Nanobody substitutions against a RelE/ParE family toxin

The site posed a problem of mixed chemistry. Its helices presented aromatic and aliphatic side chains among charged ones, next to a polar stretch near the N-terminus. A binder had to cover the greasy surface while accommodating the charges around it. The target was a type II toxin-antitoxin system RelE/ParE family toxin from Micrococcales, possibly a single domain of it, and the binder was a nanobody (VHH).

Target sequence: MTSEHAEHPEAGAELFAAAERLEEAQPGLGHALFAAVREAISAIERYPDAWPPLTGWEREPVVRAKGTTRFPFRVIYVVNEGVPVILAYAHERQRPGYWRRRYDGILGR

Starting nanobody: QVQLVESGGSLVQPGGSLRLSCAASGRFLQQYAFGWFRQAPGKEREFVAAIDWNDGSTNYADSAKGRFTLSRDNTKNTVYLQMNSLKPDDTAVYYCAARLLVGRLRSSKGYDYWGQGTQVTVSS

Co-folded model of the target and the binder:
């Protein structure tokens, strides 16, 4: 079964930048981040409603987060028309909700 | 952060064969999926085929199955589209595209990086 997700362009850009910083710090770490993200995305595609809603986010559609293994990142996403849409690859030290405009943009607001 | 250059487009007779190349440059190329799309005059860009570089899996449009084959060369960072049994309906500009991580492989809207295109003309 072909799995599917969409991604906000700013999310892709920030993942690439994070991977670059990790690879510069230690060769191989950037590639390891991508592997951890692929695993998280695969889990999201397989079970899009299984991961916890973000605490304090009360808008529909519900925003959910799936943590990555090994790295302090969460994949922030919303299910829109049956398809997971990734809003952010949020480092745990990022301000909560910094991706809010991306949510509004996906919904046409 | 990925640059793509297509080559190999030409004029061929119906029933002929042609191999297109997409040379990729940039960082983390193994983390991308690469797709071929085509656009005939006055038509929307349509999906032809895609390959996930990470695991080598491929996906083909119905119009390409059995006639077109994707392959890759890891040492040259190049994706190839071998096109056999070409028909006049295959006439189009062919575009290579790339997307970070695997996702919506069949939709052009899922791809962030595009080459300049290479013209394929199938004519008697």
């Amino acid at each position: 079964m072909t799995s599917e997700h969409a991604e906000h362009p700013e999310a892709g850009a920030e993942l690439f930048a994070a991977a670059e910083r990790l690879e510069e710090a230690q060769p191989g770490l950037g590639h390891a981040l991508f592997a951890a993200v692929r695993e998280a995305i695969s889990a999201i595609e397989r079970y899009p409603d299984a991961w916890p809603p973000l605490t304090g986010w009360e808008r529909e559609p519900v925003v959910r987060a799936k943590g990555t293994t090994r790295f302090p990142f969460r994949v922030i996403y919303v299910v829109n028309e049956g398809v997971p849409v990734i809003l952010a690859y949020a480092h745990e030290r990022q301000r909560p909700g910094y991706w809010r405009r991306r949510y509004d943009g996906i919904l046409g607001r | 952060q990925v640059q793509l250059v297509e080559s190999g487009g030409s004029l061929v007779q119906p029933g002929g064969s042609l191999r297109l190349s997409c040379a990729a440059s940039g960082r983390f190329l193994q983390q991308y999926a690469f797709g071929w799309f085509r656009q005939a005059p006055g038509k929307e860009r349509e999906f032809v085929a895609a390959i996930d570089w990470n695991d080598g899996s491929t996906n083909y449009a119905d119009s390409a199955k059995g006639r077109f084959t994707l392959s890759r060369d890891n040492t040259k960072n190049t994706v190839y589209l071998q096109m056999n049994s070409l028909k006049p309906d295959d006439t189009a500009v062919y575009y290579c595209a790339a997307r970070l991580l695997v996702g919506r492989l069949r939709s052009s809207k899922g791809y962030d990086y595009w080459g300049q295109g290479t013209q394929v003309t199938v004519s008697s």

Every structure and every verdict on binding here came from computation, and none from measurement. Residues were numbered sequentially along each chain, without an antibody numbering scheme. All substitutions were in the binder. Each variant was built on and compared with the reference, the best design up to that point.

1. F28→G + Y32→P altered CDR1. Binder F28 had rested against target F16, A19, E20, E23, H31 and F34, while binder Y32 had only grazed target F16 and R38. Predicted affinity fell steeply, and no reliable complex emerged. Removing the ring probably left a hydrophobic patch uncovered, though proline could also have distorted the loop. The starting design remained the reference.

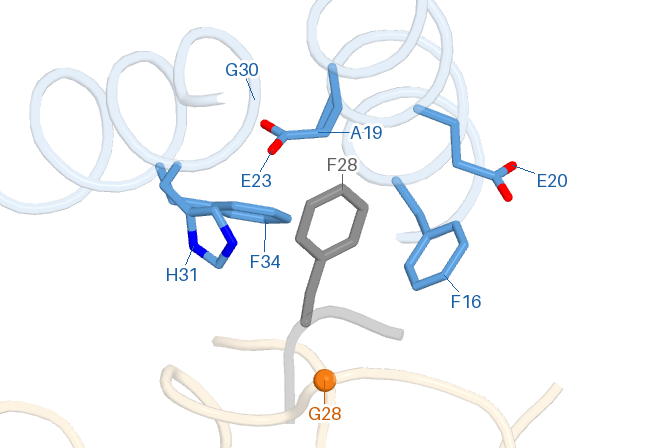
F28→G, overlaid on the earlier pose, near target F16, A19, H31 and F34, with the old side chain gray, the new one orange and target residues blue. Here and below, any dashes link polar atoms that lie close in one sampled model; the text follows the consensus of the predictions, so the two can differ.

2. R27→K + F28→Y made two conservative changes, at a salt bridge to target E20 and at the neighboring phenyl ring. The predicted effect was strongly negative. Binder K27 kept the salt bridge, but Y28 reached only target F16, H31 and F34, losing A19, E20 and E23. The added hydroxyl may have prevented the ring from seating fully.

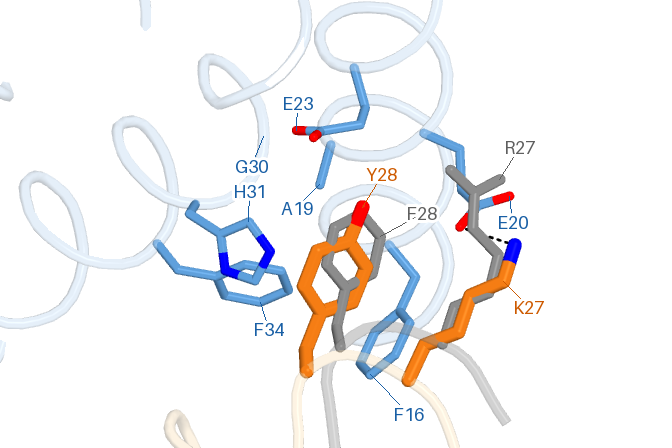
F28→Y and R27→K beside target F16, A19, E20, E23, H31 and F34.

3. F28→I + V102→T replaced the CDR1 ring and a CDR3 valine whose backbone had hydrogen-bonded to target H5. The pair was expected to hurt badly, and the binder's placement became uncertain. Isoleucine is hydrophobic but branched and smaller than phenylalanine, so it may have fitted poorly; the threonine's share could not be separated.

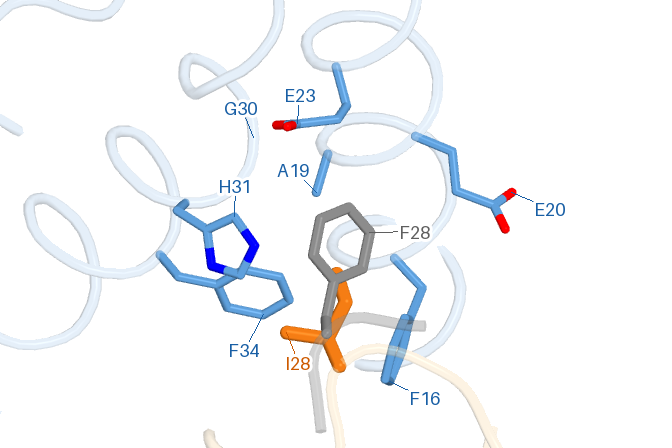
F28→I among target F16, A19, H31 and F34.

4. F28→T + N54→Y put a small polar residue at the ring's site and an aromatic one in CDR2, where asparagine had leaned on target R38. Predicted affinity fell sharply. There was no dependable pose to inspect, but threonine would plausibly cover little of the surface between target F16 and F34.

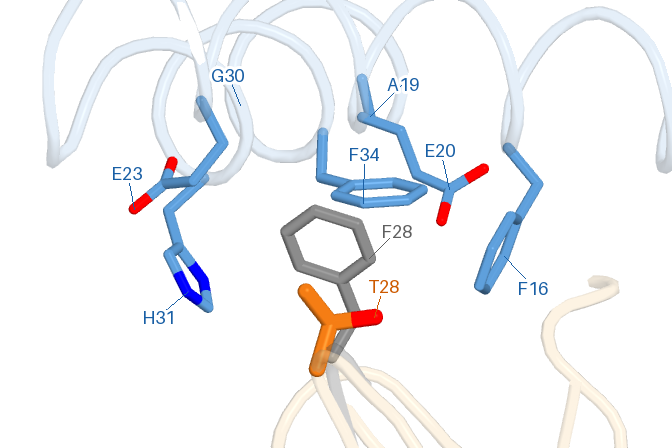
F28→T, overlaid on the earlier pose, facing target F16, H31 and F34.

5. Q31→N + N54→S shortened two side chains that had met target R38. Binder Q31 had hydrogen-bonded to it through both side chain and backbone, besides bonding to target H31 and touching target F34. The predicted effect was large and negative, with no trustworthy pose. Asparagine, one methylene shorter than glutamine, may have been unable to span those partners.

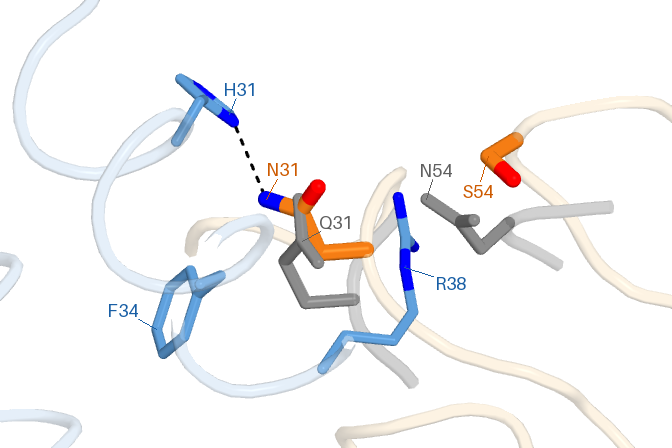
Q31→N and N54→S with target H31, F34 and R38.

6. R27→E + N54→Y reversed the charge that had paired with target E20 and enlarged the residue lying against target R38. Predicted affinity was essentially unchanged, and the reference stood. Binder E27 sat near the like charge of target E20, and Y54 still contacted target R38. Unless the two effects canceled, the salt bridge was worth little. That pointed to position 28 as the likelier problem in variants 2 and 4.

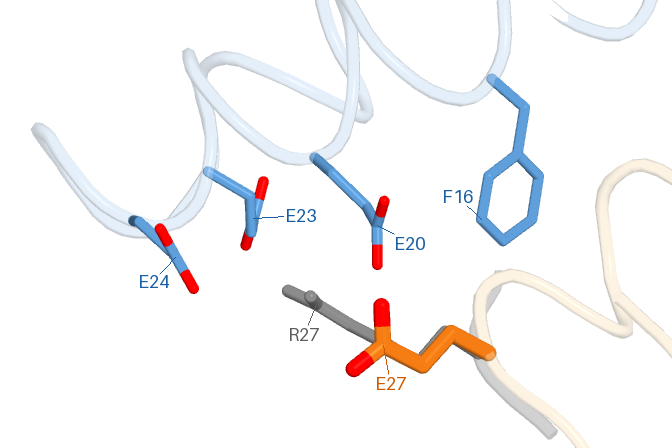
R27→E near target F16, E20, E23 and E24.

7. F28→L + D52→Q exchanged the ring for an aliphatic side chain and neutralized a CDR2 aspartate that had formed a salt bridge with target R38. These changes were expected to hurt severely, and the complex could not be modelled with confidence. Either the loss of flat aromatic packing or the loss of the charge pair could have been responsible.

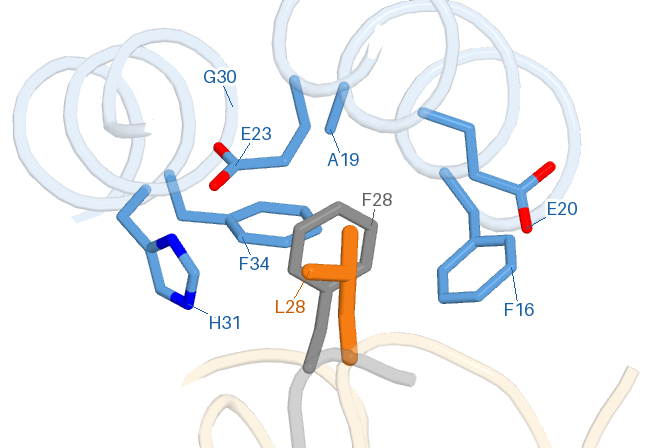
F28→L beside target F16, A19, H31 and F34.

8. V102→W enlarged the CDR3 residue whose backbone had bonded to target H5. Predicted affinity fell. The hydrogen bond survived, but the indole found no steady packing partner, and binder L100 lost contact with target F16. The extra bulk seemed to have disturbed the loop with nothing gained in return.

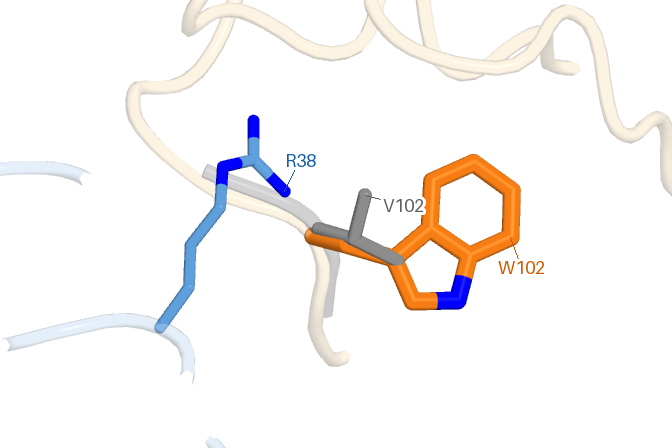
V102→W near target R38.

9. R99→V + R104→E removed two positive charges from CDR3. Binder R99 had hydrogen-bonded to target H5, and R104 had touched target A6. The predicted effect was neutral, so neither was kept. Binder V99 made no lasting contact, E104 lay near the like-charged target E4, and V102 lost its backbone bond to target H5. These contacts apparently contributed little in this pose.

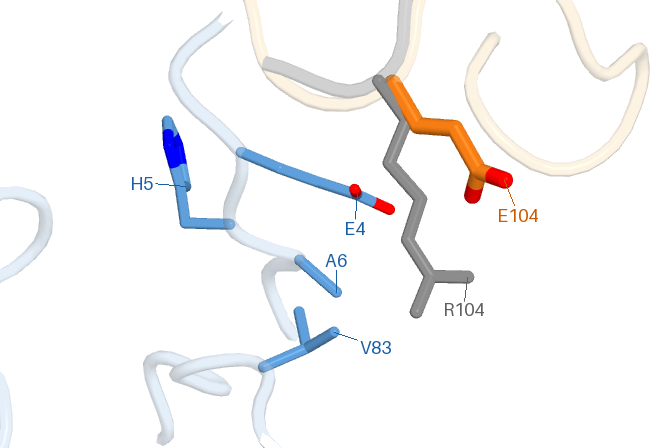
R104→E alongside target E4, H5 and A6.

10. L101→T placed a smaller, more polar side chain where leucine had packed against target L15 and R38. Predicted affinity rose, and this variant became the reference. Binder T101 only brushed target R38, but the pose shifted. Binder Y32 settled against target F16 and F34, and Q1 reached target A13. Binder N54 and the Q31 backbone let go of target R38, and L100 left target F16. The benefit probably came from the reseating, which the bulkier leucine may have obstructed.

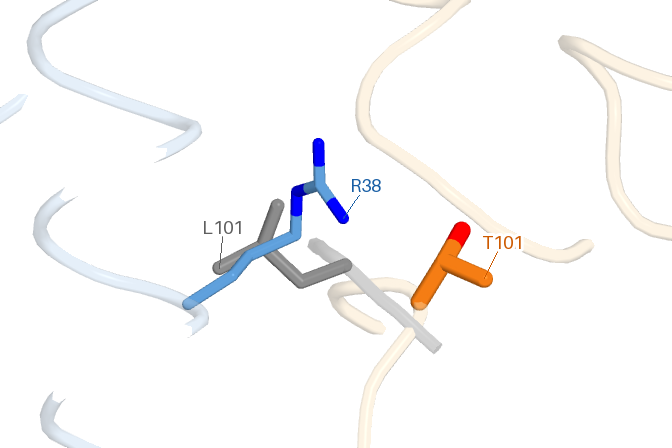
L101→T near target R38, with the old binder overlaid on the new pose.

11. Q31→E + L105→M added a charge at the glutamine that had engaged target H31, F34 and R38, and changed a CDR3 leucine with no persistent contact. The pair was expected to help and was carried forward. Binder E31 preserved the contacts with target H31 and F34 and formed a salt bridge with R38, while M105 stayed off the target. Binder R27, L100 and V102 gained packing on target E23, L15 and R38, respectively; a few contacts lapsed, including a salt bridge from binder R99 to target E45. Glutamate, with glutamine's reach and a charge complementary to arginine, was the likelier contributor, though it was not tested alone.

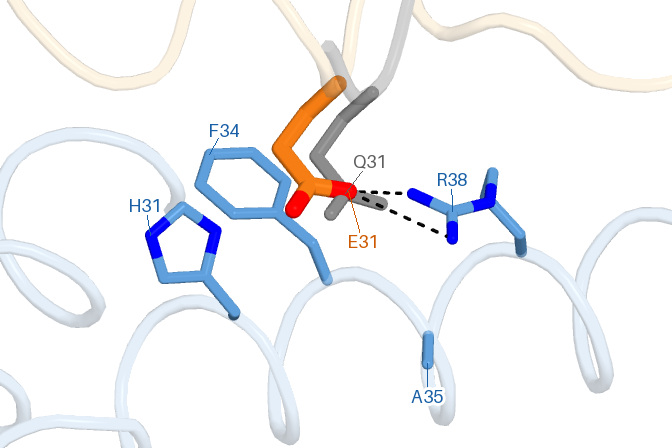
Q31→E with target H31, F34 and R38.

12. F34→M + N54→S changed two binder residues, in CDR1 and CDR2, that had no stable contact with the target in the reference. Predicted affinity held level, and the reference was retained. Neither replacement engaged the target, consistent with both positions lying outside the interface in this pose.

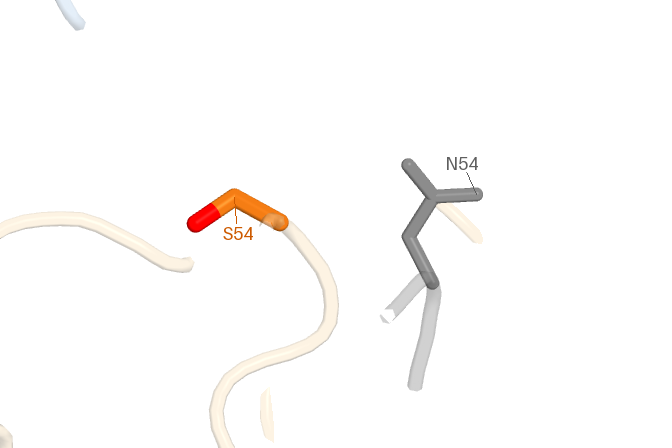
N54→S, with the old binder overlaid on the new pose and no target residue close enough to draw.

13. N54→S + V102→G combined the same CDR2 change with removal of the valine side chain, which by then lay against target R38, I41 and S42. The predicted effect was negative. Binder G102 made no steady contact, F28 and R27 came away from target E23, and L100 left target L15. Contacts that returned, such as binder R99 with target E45, did not compensate. Since S54 had seemed harmless in variant 12, lost valine packing or a looser loop was the probable cause.

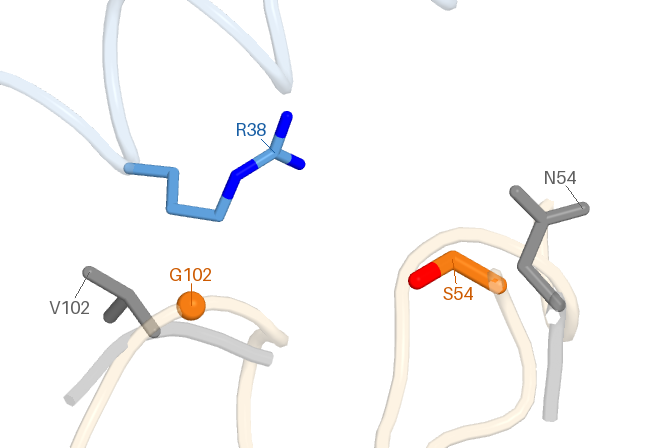
V102→G and N54→S with target R38, the old binder overlaid on the new pose.

14. K109→P + D112→S altered the far end of CDR3. Binder K109 had touched target A6 and paired backbone to backbone with target E7, while D112 had sat close to the like charge of that glutamate. The predicted effect was positive, and both substitutions entered the reference. Binder P109 kept the lysine's contacts, and S112 hydrogen-bonded to target E7. Binder V2 gained packing on target F16, while Q30 lost a hydrogen bond to target H31. Turning a repulsion into a hydrogen bond was a plausible explanation, and proline may also have stiffened the loop.

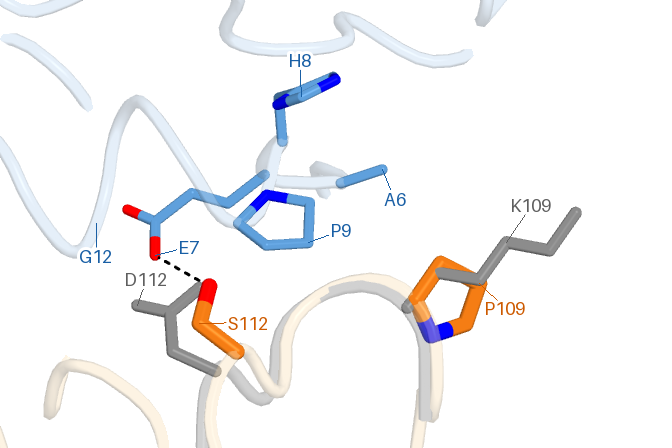
D112→S and K109→P along target A6, E7, H8 and P9.

15. R99→Y + L100→T replaced an arginine that had scarcely reached target H5 and a leucine packed against target L15 and F34. Predicted affinity fell a long way, and no convincing pose remained. Threonine probably covered that hydrophobic surface poorly, although the incoming tyrosine could also have crowded the loop.

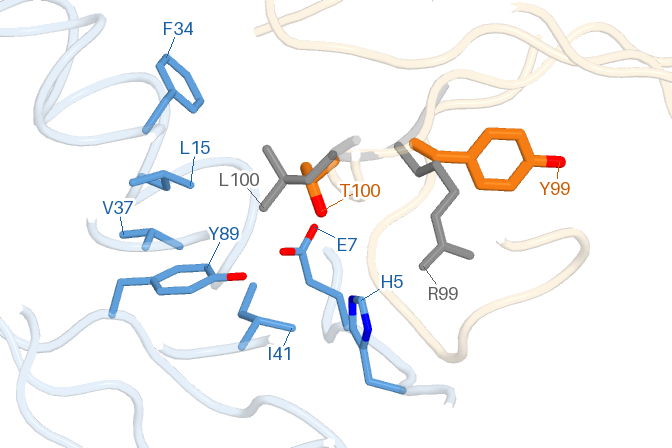
L100→T and R99→Y, overlaid on the earlier pose, near target H5, L15, F34 and V37.

16. N54→S + Y113→I changed the noncontacting CDR2 asparagine and a CDR3 tyrosine that had hydrogen-bonded to the backbone of target G12. The combination was expected to help, and it became the reference. Neither new side chain held a contact, but binder G110 gained a backbone-to-backbone hydrogen bond with target H5, and S112 packed against target E7. Removing the tyrosine may have let CDR3 lie closer to the target's N-terminal stretch, though its effect was not isolated.

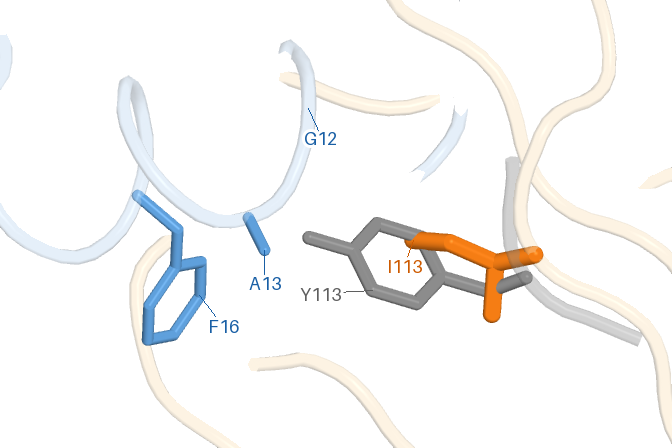
Y113→I near target G12, A13 and F16.

17. Y32→F + G110→L removed the hydroxyl from a ring resting on target F34 and added a side chain to the glycine bonded to target H5. Predicted affinity fell heavily. Binder F32 touched target F16 and F34, and L110 touched target E4 and H5, but the backbone bond at 110 disappeared. Binder P109 also lost target A6 and E7, and L100 lost target L15. Leucine seemed to have pried the paired backbones apart.

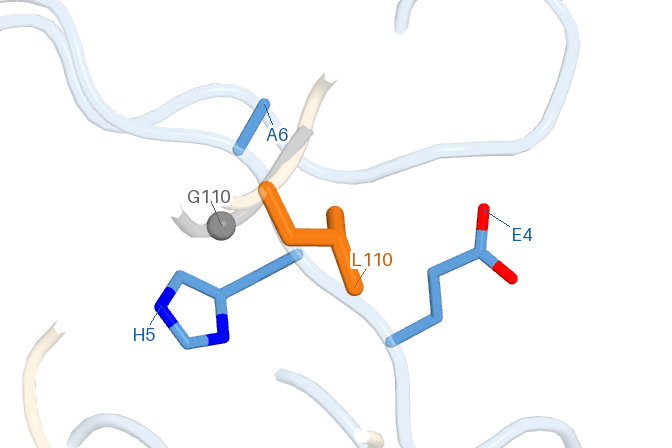
G110→L against target E4, H5 and A6.

18. F28→I + G110→S changed both the broadly contacting CDR1 ring and the glycine paired with target H5. The predicted effect was markedly negative. Binder I28 retained target A19, E23, H31 and F34 but lost F16 and E20. Binder S110 touched target H5 without the backbone bond, and L100 traded target L15 for V37. Even a small side chain at 110 appeared to disrupt the pairing, though poorer packing at 28 could also explain the drop.

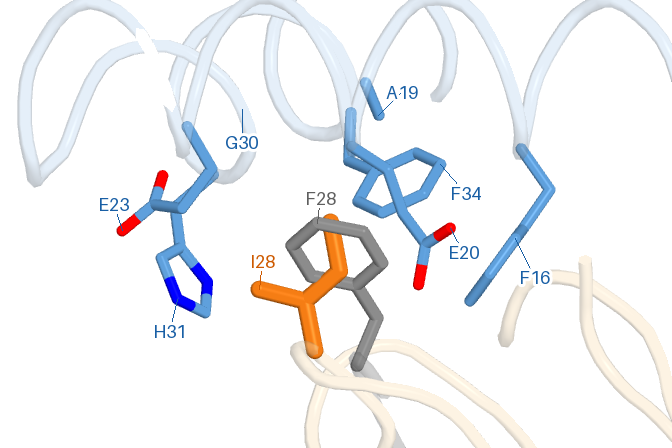
F28→I facing target F16, A19, E23, H31 and F34.

19. F28→N + S112→I put an amide in place of the ring and a hydrocarbon in place of the serine that had bonded to and packed against target E7. Together they were expected to hurt greatly, and no credible complex was obtained. Each was a plausible mismatch: a polar group on a largely hydrophobic patch, and a side chain unable to donate a hydrogen bond beside a carboxylate.

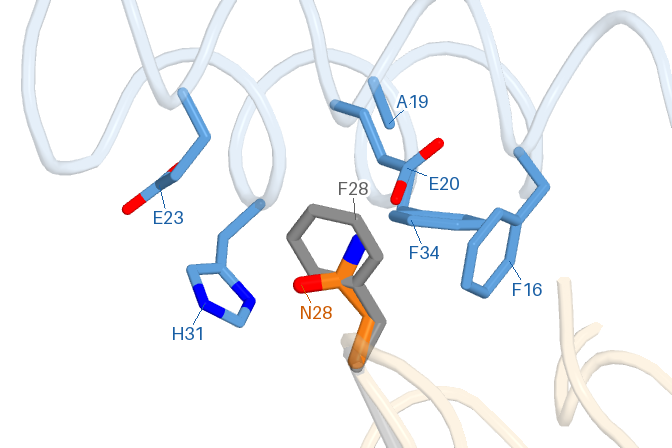
F28→N, overlaid on the earlier pose, near target F16, A19, H31 and F34.

The best design overall was variant 16, carrying Q31→E + N54→S + L101→T + L105→M + K109→P + D112→S + Y113→I. Its interface was modelled with confidence, and its predicted affinity was far above that of the starting nanobody.

Final nanobody: QVQLVESGGSLVQPGGSLRLSCAASGRFLQEYAFGWFRQAPGKEREFVAAIDWSDGSTNYADSAKGRFTLSRDNTKNTVYLQMNSLKPDDTAVYYCAARLTVGRMRSSPGYSIWGQGTQVTVSS

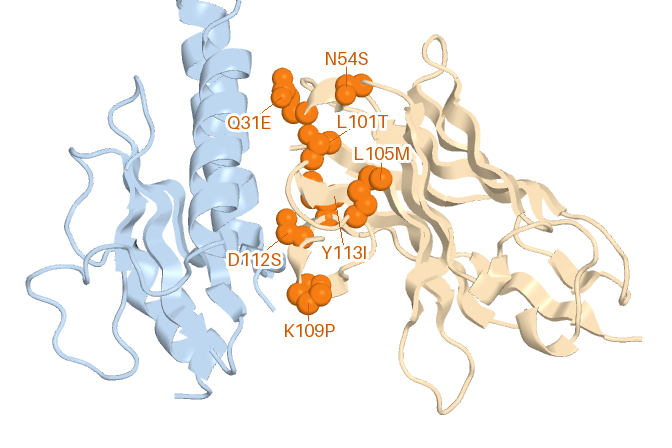
The whole final complex, with the target pale blue, the binder pale orange and side chains that differ from the start shown as orange spheres.

On the target's helices, the predictions favored phenylalanine at binder position 28, seated among target F16, A19, H31 and F34. Every variant replacing it fared far worse, although each carried a second substitution. The favored design extended that hydrophobic cover with binder Y32 on target F34, L100 on target L15 and F34, and a compact valine at 102 against target R38, I41 and S42. Glutamate at binder 31 supplied the length and charge to link target H31 and R38. Threonine was preferred to leucine at binder 101, the only gain traced to a single substitution.

Along the target's N-terminal stretch, the predictions favored close backbone pairing through binder P109 and G110, with a small, uncharged hydrogen-bond donor at 112 facing target E7. Binder positions 27 and 54 appeared tolerant. The changes to avoid, on this mostly paired evidence, were any replacement of binder F28, a shorter residue at 31, a small polar one at 100, glycine or tryptophan at 102, a side chain at 110, and an acidic or bulky hydrophobic residue at 112.